The target is a DUF2577 family protein from Cellulosilyticum, possibly a single domain of it: MINNPYNGILSIIKQQNNTSSPAVVIGKVISNNPLSVSIGELFLDREDLMVNENIKGFNQGDTLAMVPTSNKQKYIILCKVVNL

The starting antibody Fv, with heavy (H:) and light (L:) chains each numbered sequentially: VH: DVQLQESGPSLVKPSQTLSLTCSVTGDSITSGAWSWIRKFPGNRLEYMGYVASEENTYYNPSLKSRISITRDTSKNQYYLDLNSVTTEDTATYYCANNQLSYWGQGTLVTVSA VL: DIVLTQSPATLSVTPGNSVSLSCRASQSIRRKLHWYQQKSHESPRLLIKFADELESGIPSRFSGSGSGTDFTLSINSVETEDFGMYFCQQSLLLPATFGGGTKLEIK

Computed backbone of the complex, before any changes:
């Protein structure tokens, strides 16, 4: 069982390199009530997001590791990330 | 209910900085992102940008580096600064929440010598 | 930027009749299309969000439809307070963009 979301992200990246899907993308929290997220110019709102239920909350400016669903109608928020 | 109200000068000279204030009541500005939109003569609307925090802003590329949107959480206000204005910046300026569901009443700013 | 083209530019209607307003996007915006009314000397008022969701407090004579690139705002039995400007707005990509508007006026 993966307790570390960083290891989950790495597994997805390896699958991307060996197959054509999915790619991990970085999102930025625009607002937290209601939740909205941008990926570059792409604006994501309530219709676009699925959230890891273990995340306790979001703050404006949080950086997120995300993956699209296979049909790209949704983006799954995997975890919050920070730059070191 | 959230209410927004623009304030600032109605006349600005070319080359000066246009500065506007949006006062927000009924919600804390730290709970979301807050936008500026303008409407030109002839009914063209332009989204200018938003502020969510000091490190989370968006500016329309059409405004390049002329625009700055900032906030003061202690006053529950956010601000528009538009540098180096020309007569083409004459418009009615609106503040709005990020969802564009609550709008201020708008303030006409005329840029004229 | 995503361009939204509204047609017609002006629509004249006798109160009591029904009308439809068109908004066409330059690329698919899925259902990320919103409709606003703006009367003289007022700020824009959100009517329809996400193509077909009626905003709270908006009369049920307003409805929206469409997805992808073609969207329609319908007003069933136009009332005198409905005259004014109507704008569509997309929220798929930043910056948000607006259509050029349709003026609804009395015939």
């Amino acid at each position: 069982m993966i307790n570390n979301p960083y290891n989950g992200i790495l597994s997805i990246i390896k699958q991307q390199n060996n197959t054509s899907s999915p790619a991990v993308v970085i999102g930025k929290v625009i607002s937290n009530n209601p939740l909205s997220v941008s990926i570059g110019e792409l604006f994501l709102d309530r219709e676009d997001l699925m959230v890891n239920e273990n995340i306790k909350g979001f703050n404006q400016g949080d950086t997120l590791a995300m993956v699209p669903t296979s049909n790209k109608q949704k983006y799954i928020i995997l975890c919050k990330v920070v730059n070191l | 209910d959230v209410q927004l109200q623009e304030s600032g000068p109605s006349l600005v000279k070319p080359s000066q900085t246009l500065s506007l204030t949006c006062s927000v009541t009924g919600d804390s500005i730290t709970s979301g992102a807050w936008s500026w939109i303008r409407k030109f003569p002839g009914n063209r609307l332009e989204y200018m940008g938003y502020v969510a925090s000091e490190e989370n802003t968006y500016y329309n590329p059409s405004l390049k580096s002329r625009i700055s949107i900032t906030r003061d959480t202690s006053k529950n206000q956010y601000y528009l600064d538009l540098n180096s204005v020309t007569t083409e910046d004459t418009a009615t300026y609106y503040c709005a929440n990020n969802q564009l569901s609550y709008w201020g009443q708008g303030t006409l700013v005329t840029v004229s010598a | 930027d995503i361009v939204l083209t509204q047609s017609p530019a002006t629509l004249s209607v006798t109160p009591g009749n029904s009308v439809s307003l068109s908004c066409r996007a330059s690329q698919s915006i899925r259902r990320k299309l919103h409709w606003y009314q703006q009367k003289s000397h007022e700020s824009p008022r959100l009517l329809i969000k996400f193509a077909d969701e009626l905003e709270s407090g908006i009369p049920s004579r307003f409805s929206g439809s469409g997805s992808g690139t073609d969207f329609t705002l319908s007003i069933n039995s136009v009332e005198t307070e409905d005259f004014g400007m109507y704008f569509c707005q997309q929220s798929l990509l930043l910056p948000a963009t607006f259509g050029g508007g349709t003026k609804l006026e009395i015939k």

All structures and outcomes here are predictions, with no measured affinities behind them.

The first mutant, H:Ser31→Met/H:Tyr50→Phe/H:Asn56→Asp, ranked worse than the starting design. H:Tyr50 in CDR-H2 had rested against target Ile30, while H:Asn56 lay along target Lys28 and hydrogen-bonded to the Val29 backbone. Aspartate lacks that amide's donor, but the mutant could not be placed reliably on the target, so no single substitution could be blamed.

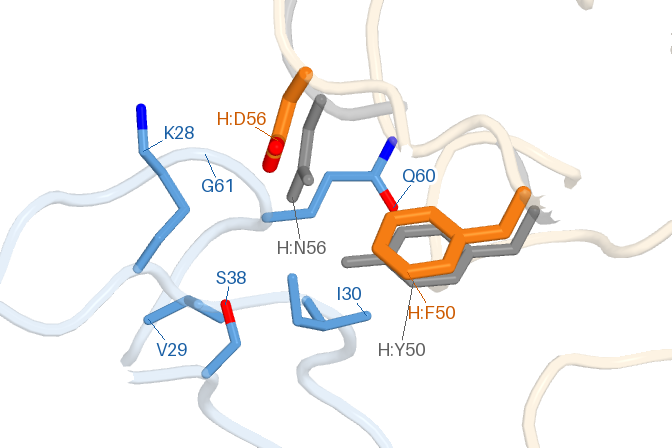
H:Asn56→Asp and H:Tyr50→Phe near target Lys28, Val29 and Ile30, with old side chains gray, new ones orange and target residues blue. In every panel, a dashed line is a polar contact in that particular model; only those that persist from model to model count as bonds in the text.

H:Gly32→Asn/L:Leu92→Asn/L:Leu93→Ser ranked about level with the start. Both CDR-L3 leucines gave up their contact with target Leu42, while H:Ser31 gained a backbone hydrogen bond to target Asn33. The bonds from H:32 to target Gln60 and from L:92 to target Phe43 survived, probably because they use the binder's main chain.

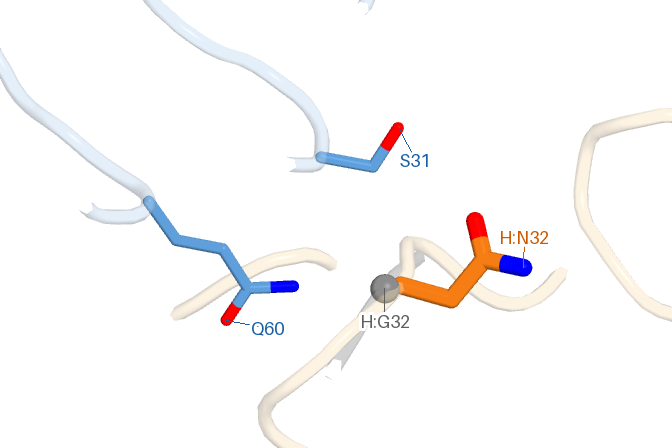
H:Gly32→Asn beside target Ser31 and Gln60.

H:Ser31→Asn alone left the ranking essentially unchanged. This CDR-H1 serine had only grazed target Ser31, Asn32, Asn33 and Gln60, and asparagine found no lasting partner.

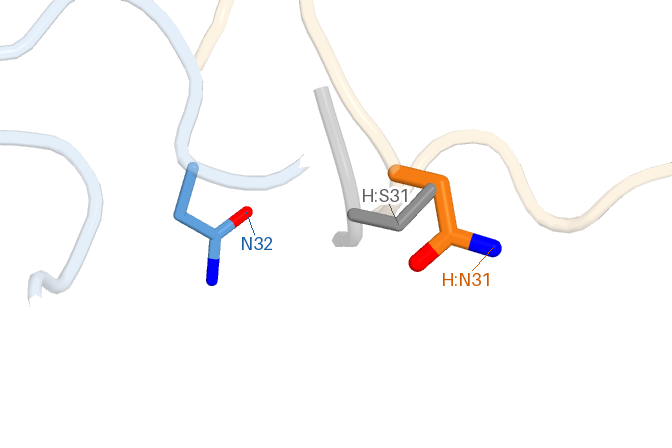
H:Ser31→Asn near target Asn32.

With L:Glu53→Asp, the design ranked much as before. The CDR-L2 glutamate had sat near the like charge of target Glu47. The shorter aspartate withdrew from the target, to no evident benefit.

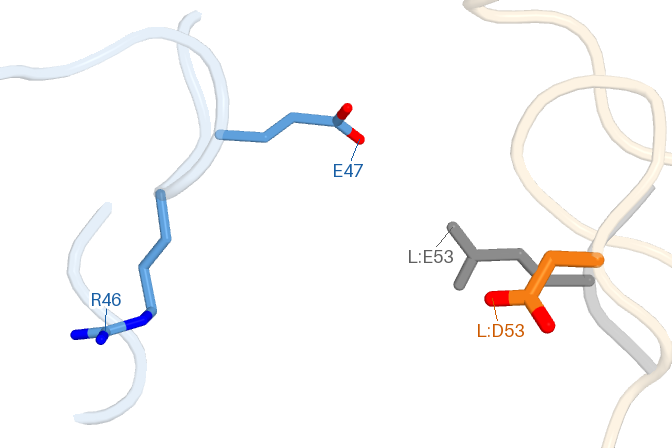
L:Glu53→Asp near target Arg46 and Glu47.

L:Arg30→Gly/L:Lys32→Arg/L:Leu93→Asn ranked worse. In CDR-L1, L:Arg30 had formed a salt bridge with target Asp48, and L:Lys32 with Asp45 and Asp48, while L:Leu93 touched target Leu42. Removing a positive charge opposite this acidic loop was a plausible cause, but the substitutions came together and yielded no dependable model of the complex.

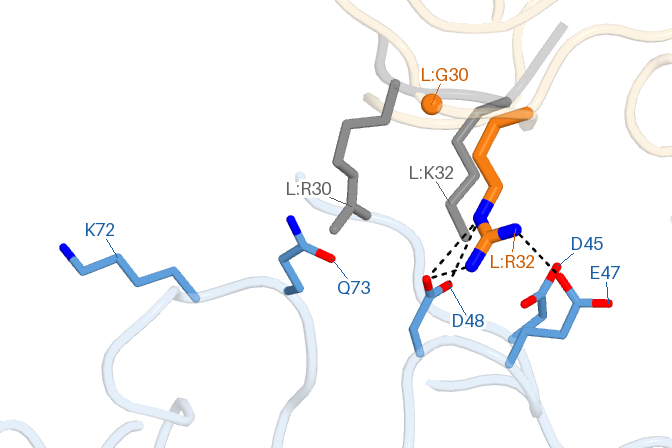
L:Lys32→Arg and L:Arg30→Gly facing target Asp45, Glu47 and Asp48.

L:Phe50→Tyr ranked better and became the running best. The CDR-L2 phenylalanine had lain against target Asp45 and Glu47. Tyrosine kept those contacts, reached Arg46 and hydrogen-bonded to Asp45, so its hydroxyl apparently suited this charged loop better than a bare ring. L:Lys32 also settled against target Asp48 and bonded to the Phe43 backbone, and H:Ser31 gained a backbone bond to target Asn32.

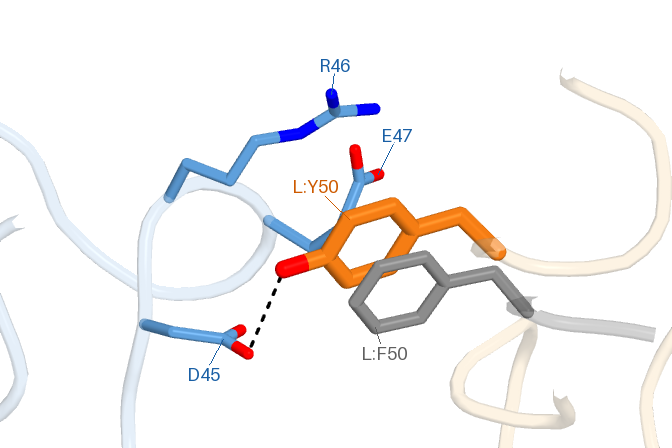
L:Phe50→Tyr against target Asp45, Arg46 and Glu47.

On this new background, H:Ser31→Asn again ranked about even with the running best. The backbone bond to target Asn32 gave way to a glancing contact, and H:Gln99 lost a hydrogen bond to target Ser31. Neither bond seemed to count for much.

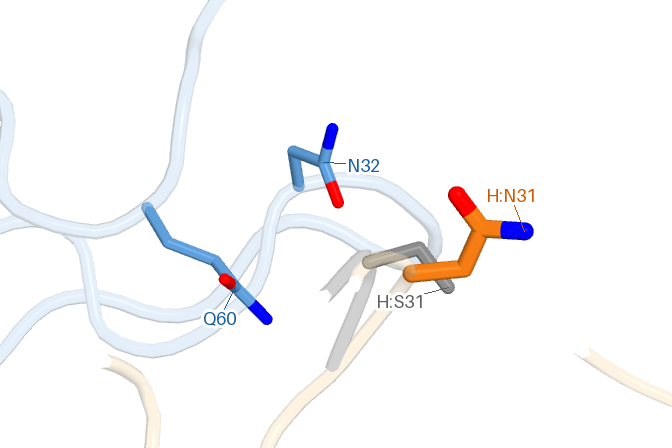
H:Ser31→Asn near target Asn32 and Gln60.

L:Leu93→Phe ranked better and was carried forward. Like leucine, the ring leaned on target Leu42, and neighbouring L:Leu94 now reached target Phe43. A fuller fit of CDR-L3 against this hydrophobic strand may have outweighed losses in the heavy chain, where H:Ala33 slipped off target Ile30 and the bonds of H:Ser31 and H:Gln99 disappeared.

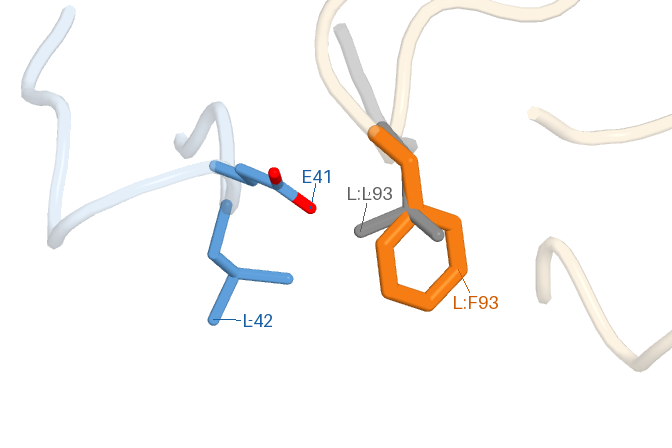
L:Leu93→Phe beside target Glu41 and Leu42.

Next door, L:Leu92→Arg ranked worse. The backbone bond to target Phe43 held, but leucine's contact with target Leu42 vanished and arginine found no salt bridge. A long, charged side chain seemed a poor match here, even though H:Ala33 regained target Ile30 and L:Tyr50 added contact with target Glu47.

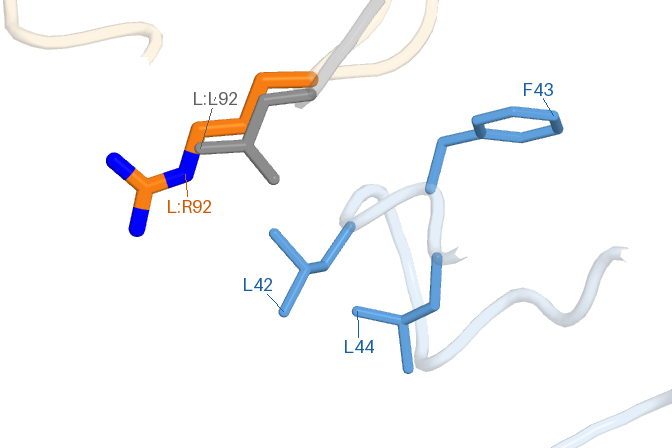
L:Leu92→Arg near target Leu42, Phe43 and Leu44.

H:Ser31→Asn/H:Gly32→Ser/H:Tyr58→Leu ranked better, giving a new running best. H:Asn31 now nestled against target Asn32 with a bond between their backbones, and H:Ser32 kept the main-chain bond to target Gln60. H:58 had no persistent target contact before or after, and L:Glu53 no longer crowded target Glu47. Since H:Asn31 alone had made no difference earlier, it may have needed its new neighbour, but the credit could not be divided.

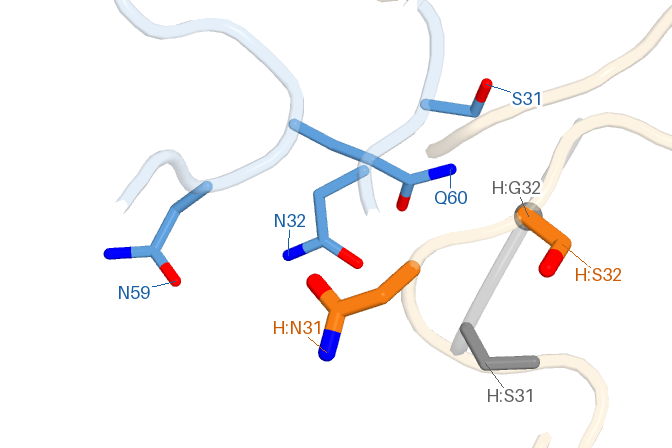
H:Ser31→Asn and H:Gly32→Ser near target Ser31, Asn32 and Gln60.

L:Pro95→Gln ranked neither better nor worse. This CDR-L3 position stayed off the target, although contacts shifted around it. L:Ser91 reached target Phe43 and L:Phe93 reached target Glu41, while L:Leu92 left target Leu42 and H:Tyr50 left target Ile30. The proline was retained at this step.

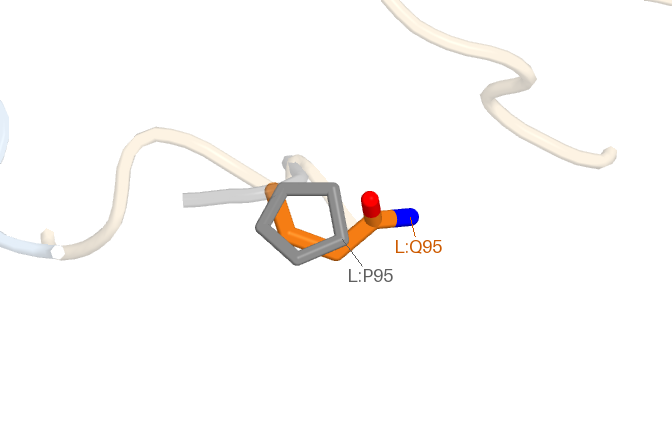
L:Pro95→Gln, with no target residue close enough to be drawn.

L:Leu94→Ser ranked far worse. Serine kept the backbone bond to target Glu41 and still touched Glu41 and Phe43, so the contacts explained little, apart from L:Glu53 again approaching target Glu47. Leucine probably buried much more nonpolar surface against the same partners than a small polar side chain could.

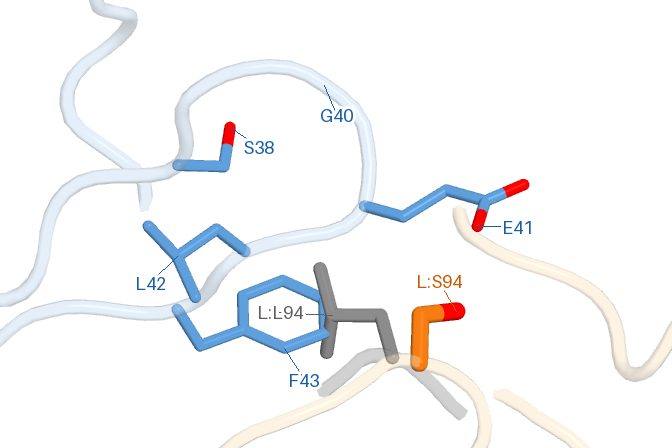
L:Leu94→Ser among target Ser38, Glu41, Leu42 and Phe43.

H:Ser32→His/H:Ala33→Pro/L:Tyr50→His also ranked far worse than the running best. H:Pro33 pressed against target Ile30 and Ser31, but target Gln60 lost its hydrogen bonds from H:32 and the framework residue H:Arg71. L:His50 still bonded to target Asp45, yet lay against Glu47 instead of Asp45 and Arg46. L:Lys32 gained a salt bridge to target Glu47 while losing its Phe43 backbone bond and close fit against Asp48. With both chains disturbed, either could have caused the fall.

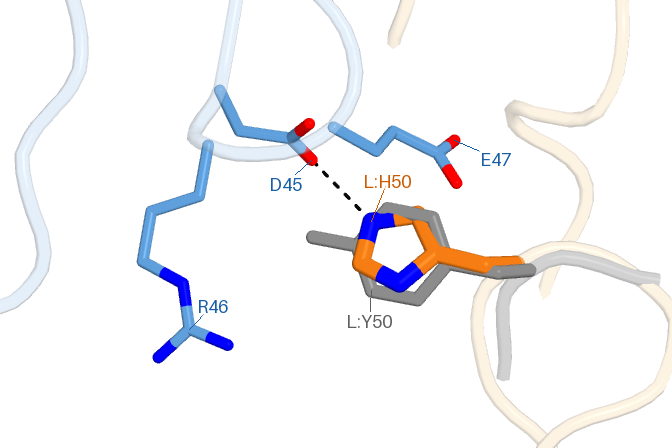
L:Tyr50→His beside target Asp45, Arg46 and Glu47.

For H:Ser32→Gly/H:Ser101→Thr/L:Tyr50→Phe, the ranking was far worse too. Glycine preserved the bond to target Gln60, and H:101 in CDR-H3 remained off the target. L:Phe50 still touched target Asp45 but lost the hydrogen bond to it and the contact with Arg46. L:Lys32 loosened from target Phe43 and Asp48, and L:Glu53 lost a salt bridge to target Arg46. This largely reversed the earlier gains from tyrosine, making its hydroxyl the likeliest cause, though the heavy-chain substitutions may have contributed.

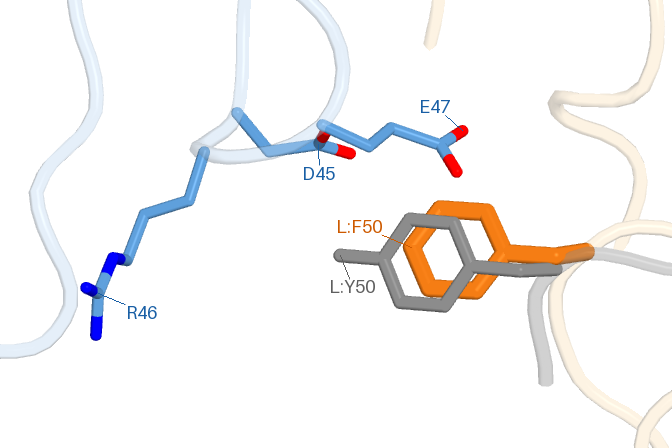
L:Tyr50→Phe beside target Asp45, Arg46 and Glu47.

L:Ala96→Arg ranked on a par with the running best and was not kept. Arginine stretched from CDR-L3 to target Phe43, which alanine had not reached. The cost of bringing a charge beside that ring may have cancelled the added contact.

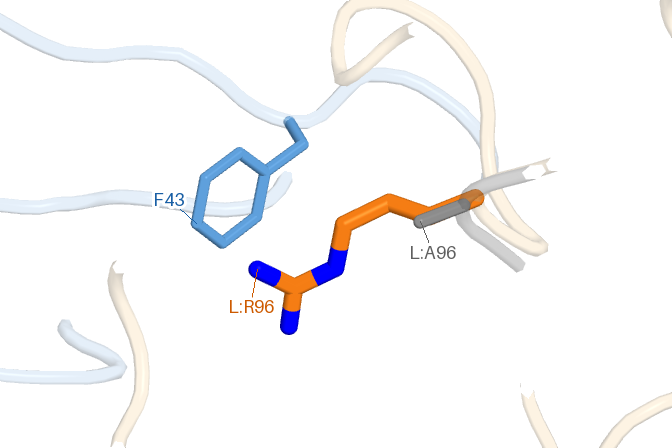
L:Ala96→Arg next to target Phe43.

H:Gln99→Phe/L:Phe93→Lys/L:Pro95→Gln ranked better and took over as the running best. In CDR-H3, glutamine had only brushed target Pro34, whereas phenylalanine spread across Pro34, Ser36, Phe43 and Asp45. L:Lys93 exchanged contact with target Leu42 for a salt bridge to Glu41, and L:Leu94 extended to target Ser38. L:Gln95 stayed off the target, and the shifts at L:Ser91, L:Leu92 and H:Tyr50 seen with it alone recurred. Because it had been neutral alone, the new ring, the new salt bridge or both probably supplied the gain.

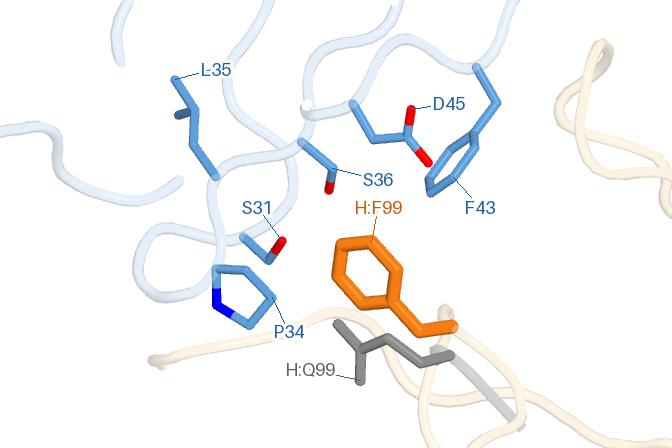
H:Gln99→Phe against target Pro34, Ser36, Phe43 and Asp45.

L:Leu92→Glu ranked worse. The backbone bond to target Phe43 persisted, but the carboxylate sat near target Asp48 and likely repelled it. L:Lys32 lost its close fit against that aspartate, and L:Arg30 its fit against target Gln73. Both charges had now fared poorly at L:92, whereas neutral asparagine had been tolerated within a triple mutant.

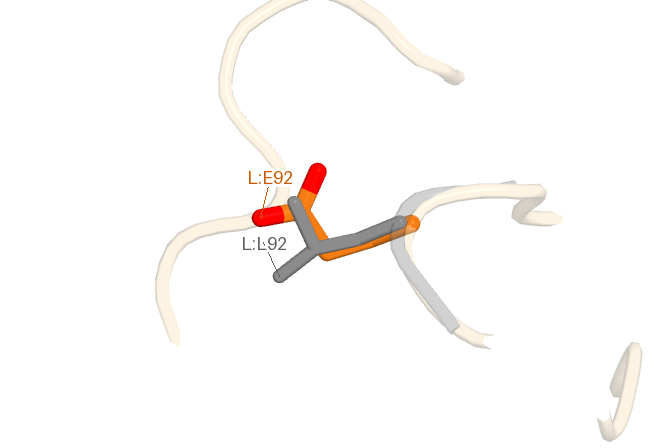
L:Leu92→Glu, shown without any target residues.

The best design overall carried H:Ser31→Asn/H:Gly32→Ser/H:Tyr58→Leu/H:Gln99→Phe/L:Phe50→Tyr/L:Leu93→Lys/L:Pro95→Gln. It ranked far better than the start, and its interface was predicted with confidence.

Its sequence: VH: DVQLQESGPSLVKPSQTLSLTCSVTGDSITNSAWSWIRKFPGNRLEYMGYVASEENTLYNPSLKSRISITRDTSKNQYYLDLNSVTTEDTATYYCANNFLSYWGQGTLVTVSA VL: DIVLTQSPATLSVTPGNSVSLSCRASQSIRRKLHWYQQKSHESPRLLIKYADELESGIPSRFSGSGSGTDFTLSINSVETEDFGMYFCQQSLKLQATFGGGTKLEIK

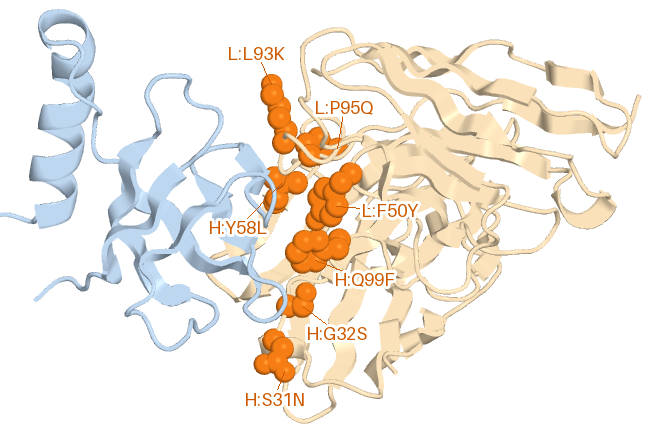
The final complex, with the target pale blue, the binder pale orange and the side chains that differ from the start as orange spheres.

The predictions favored meeting the target's Asp45–Asp48 loop with complementary charges and a hydrogen-bonding ring. In the final model, L:Arg30, L:Arg31 and L:Lys32 paired with its acidic residues, L:Glu53 paired with its Arg46, and L:Tyr50 bonded to its Asp45. That tyrosine was among the best-supported choices, having improved the design on its own.

Along target Glu41–Phe43, the predictions favored backbone hydrogen bonds from L:92 and L:94, with an uncharged side chain at L:92 and a bulky nonpolar one, leucine, at L:94. L:93 allowed either phenylalanine against target Leu42 or lysine toward target Glu41. An aromatic H:99 covered target Pro34 and Phe43, although its benefit, like that of L:Lys93, was seen only in combination. Elsewhere in the heavy chain, H:Asn31 bonded to target Asn32, while H:Ala52, H:Arg71 and a small residue at H:32 held target Gln60.

The clearest things to avoid were serine at L:94 and either charge at L:92. Mutants that replaced L:Tyr50, stripped the charge from L:30 or placed histidine and proline at H:32 and H:33 also ranked worse, though each carried other substitutions.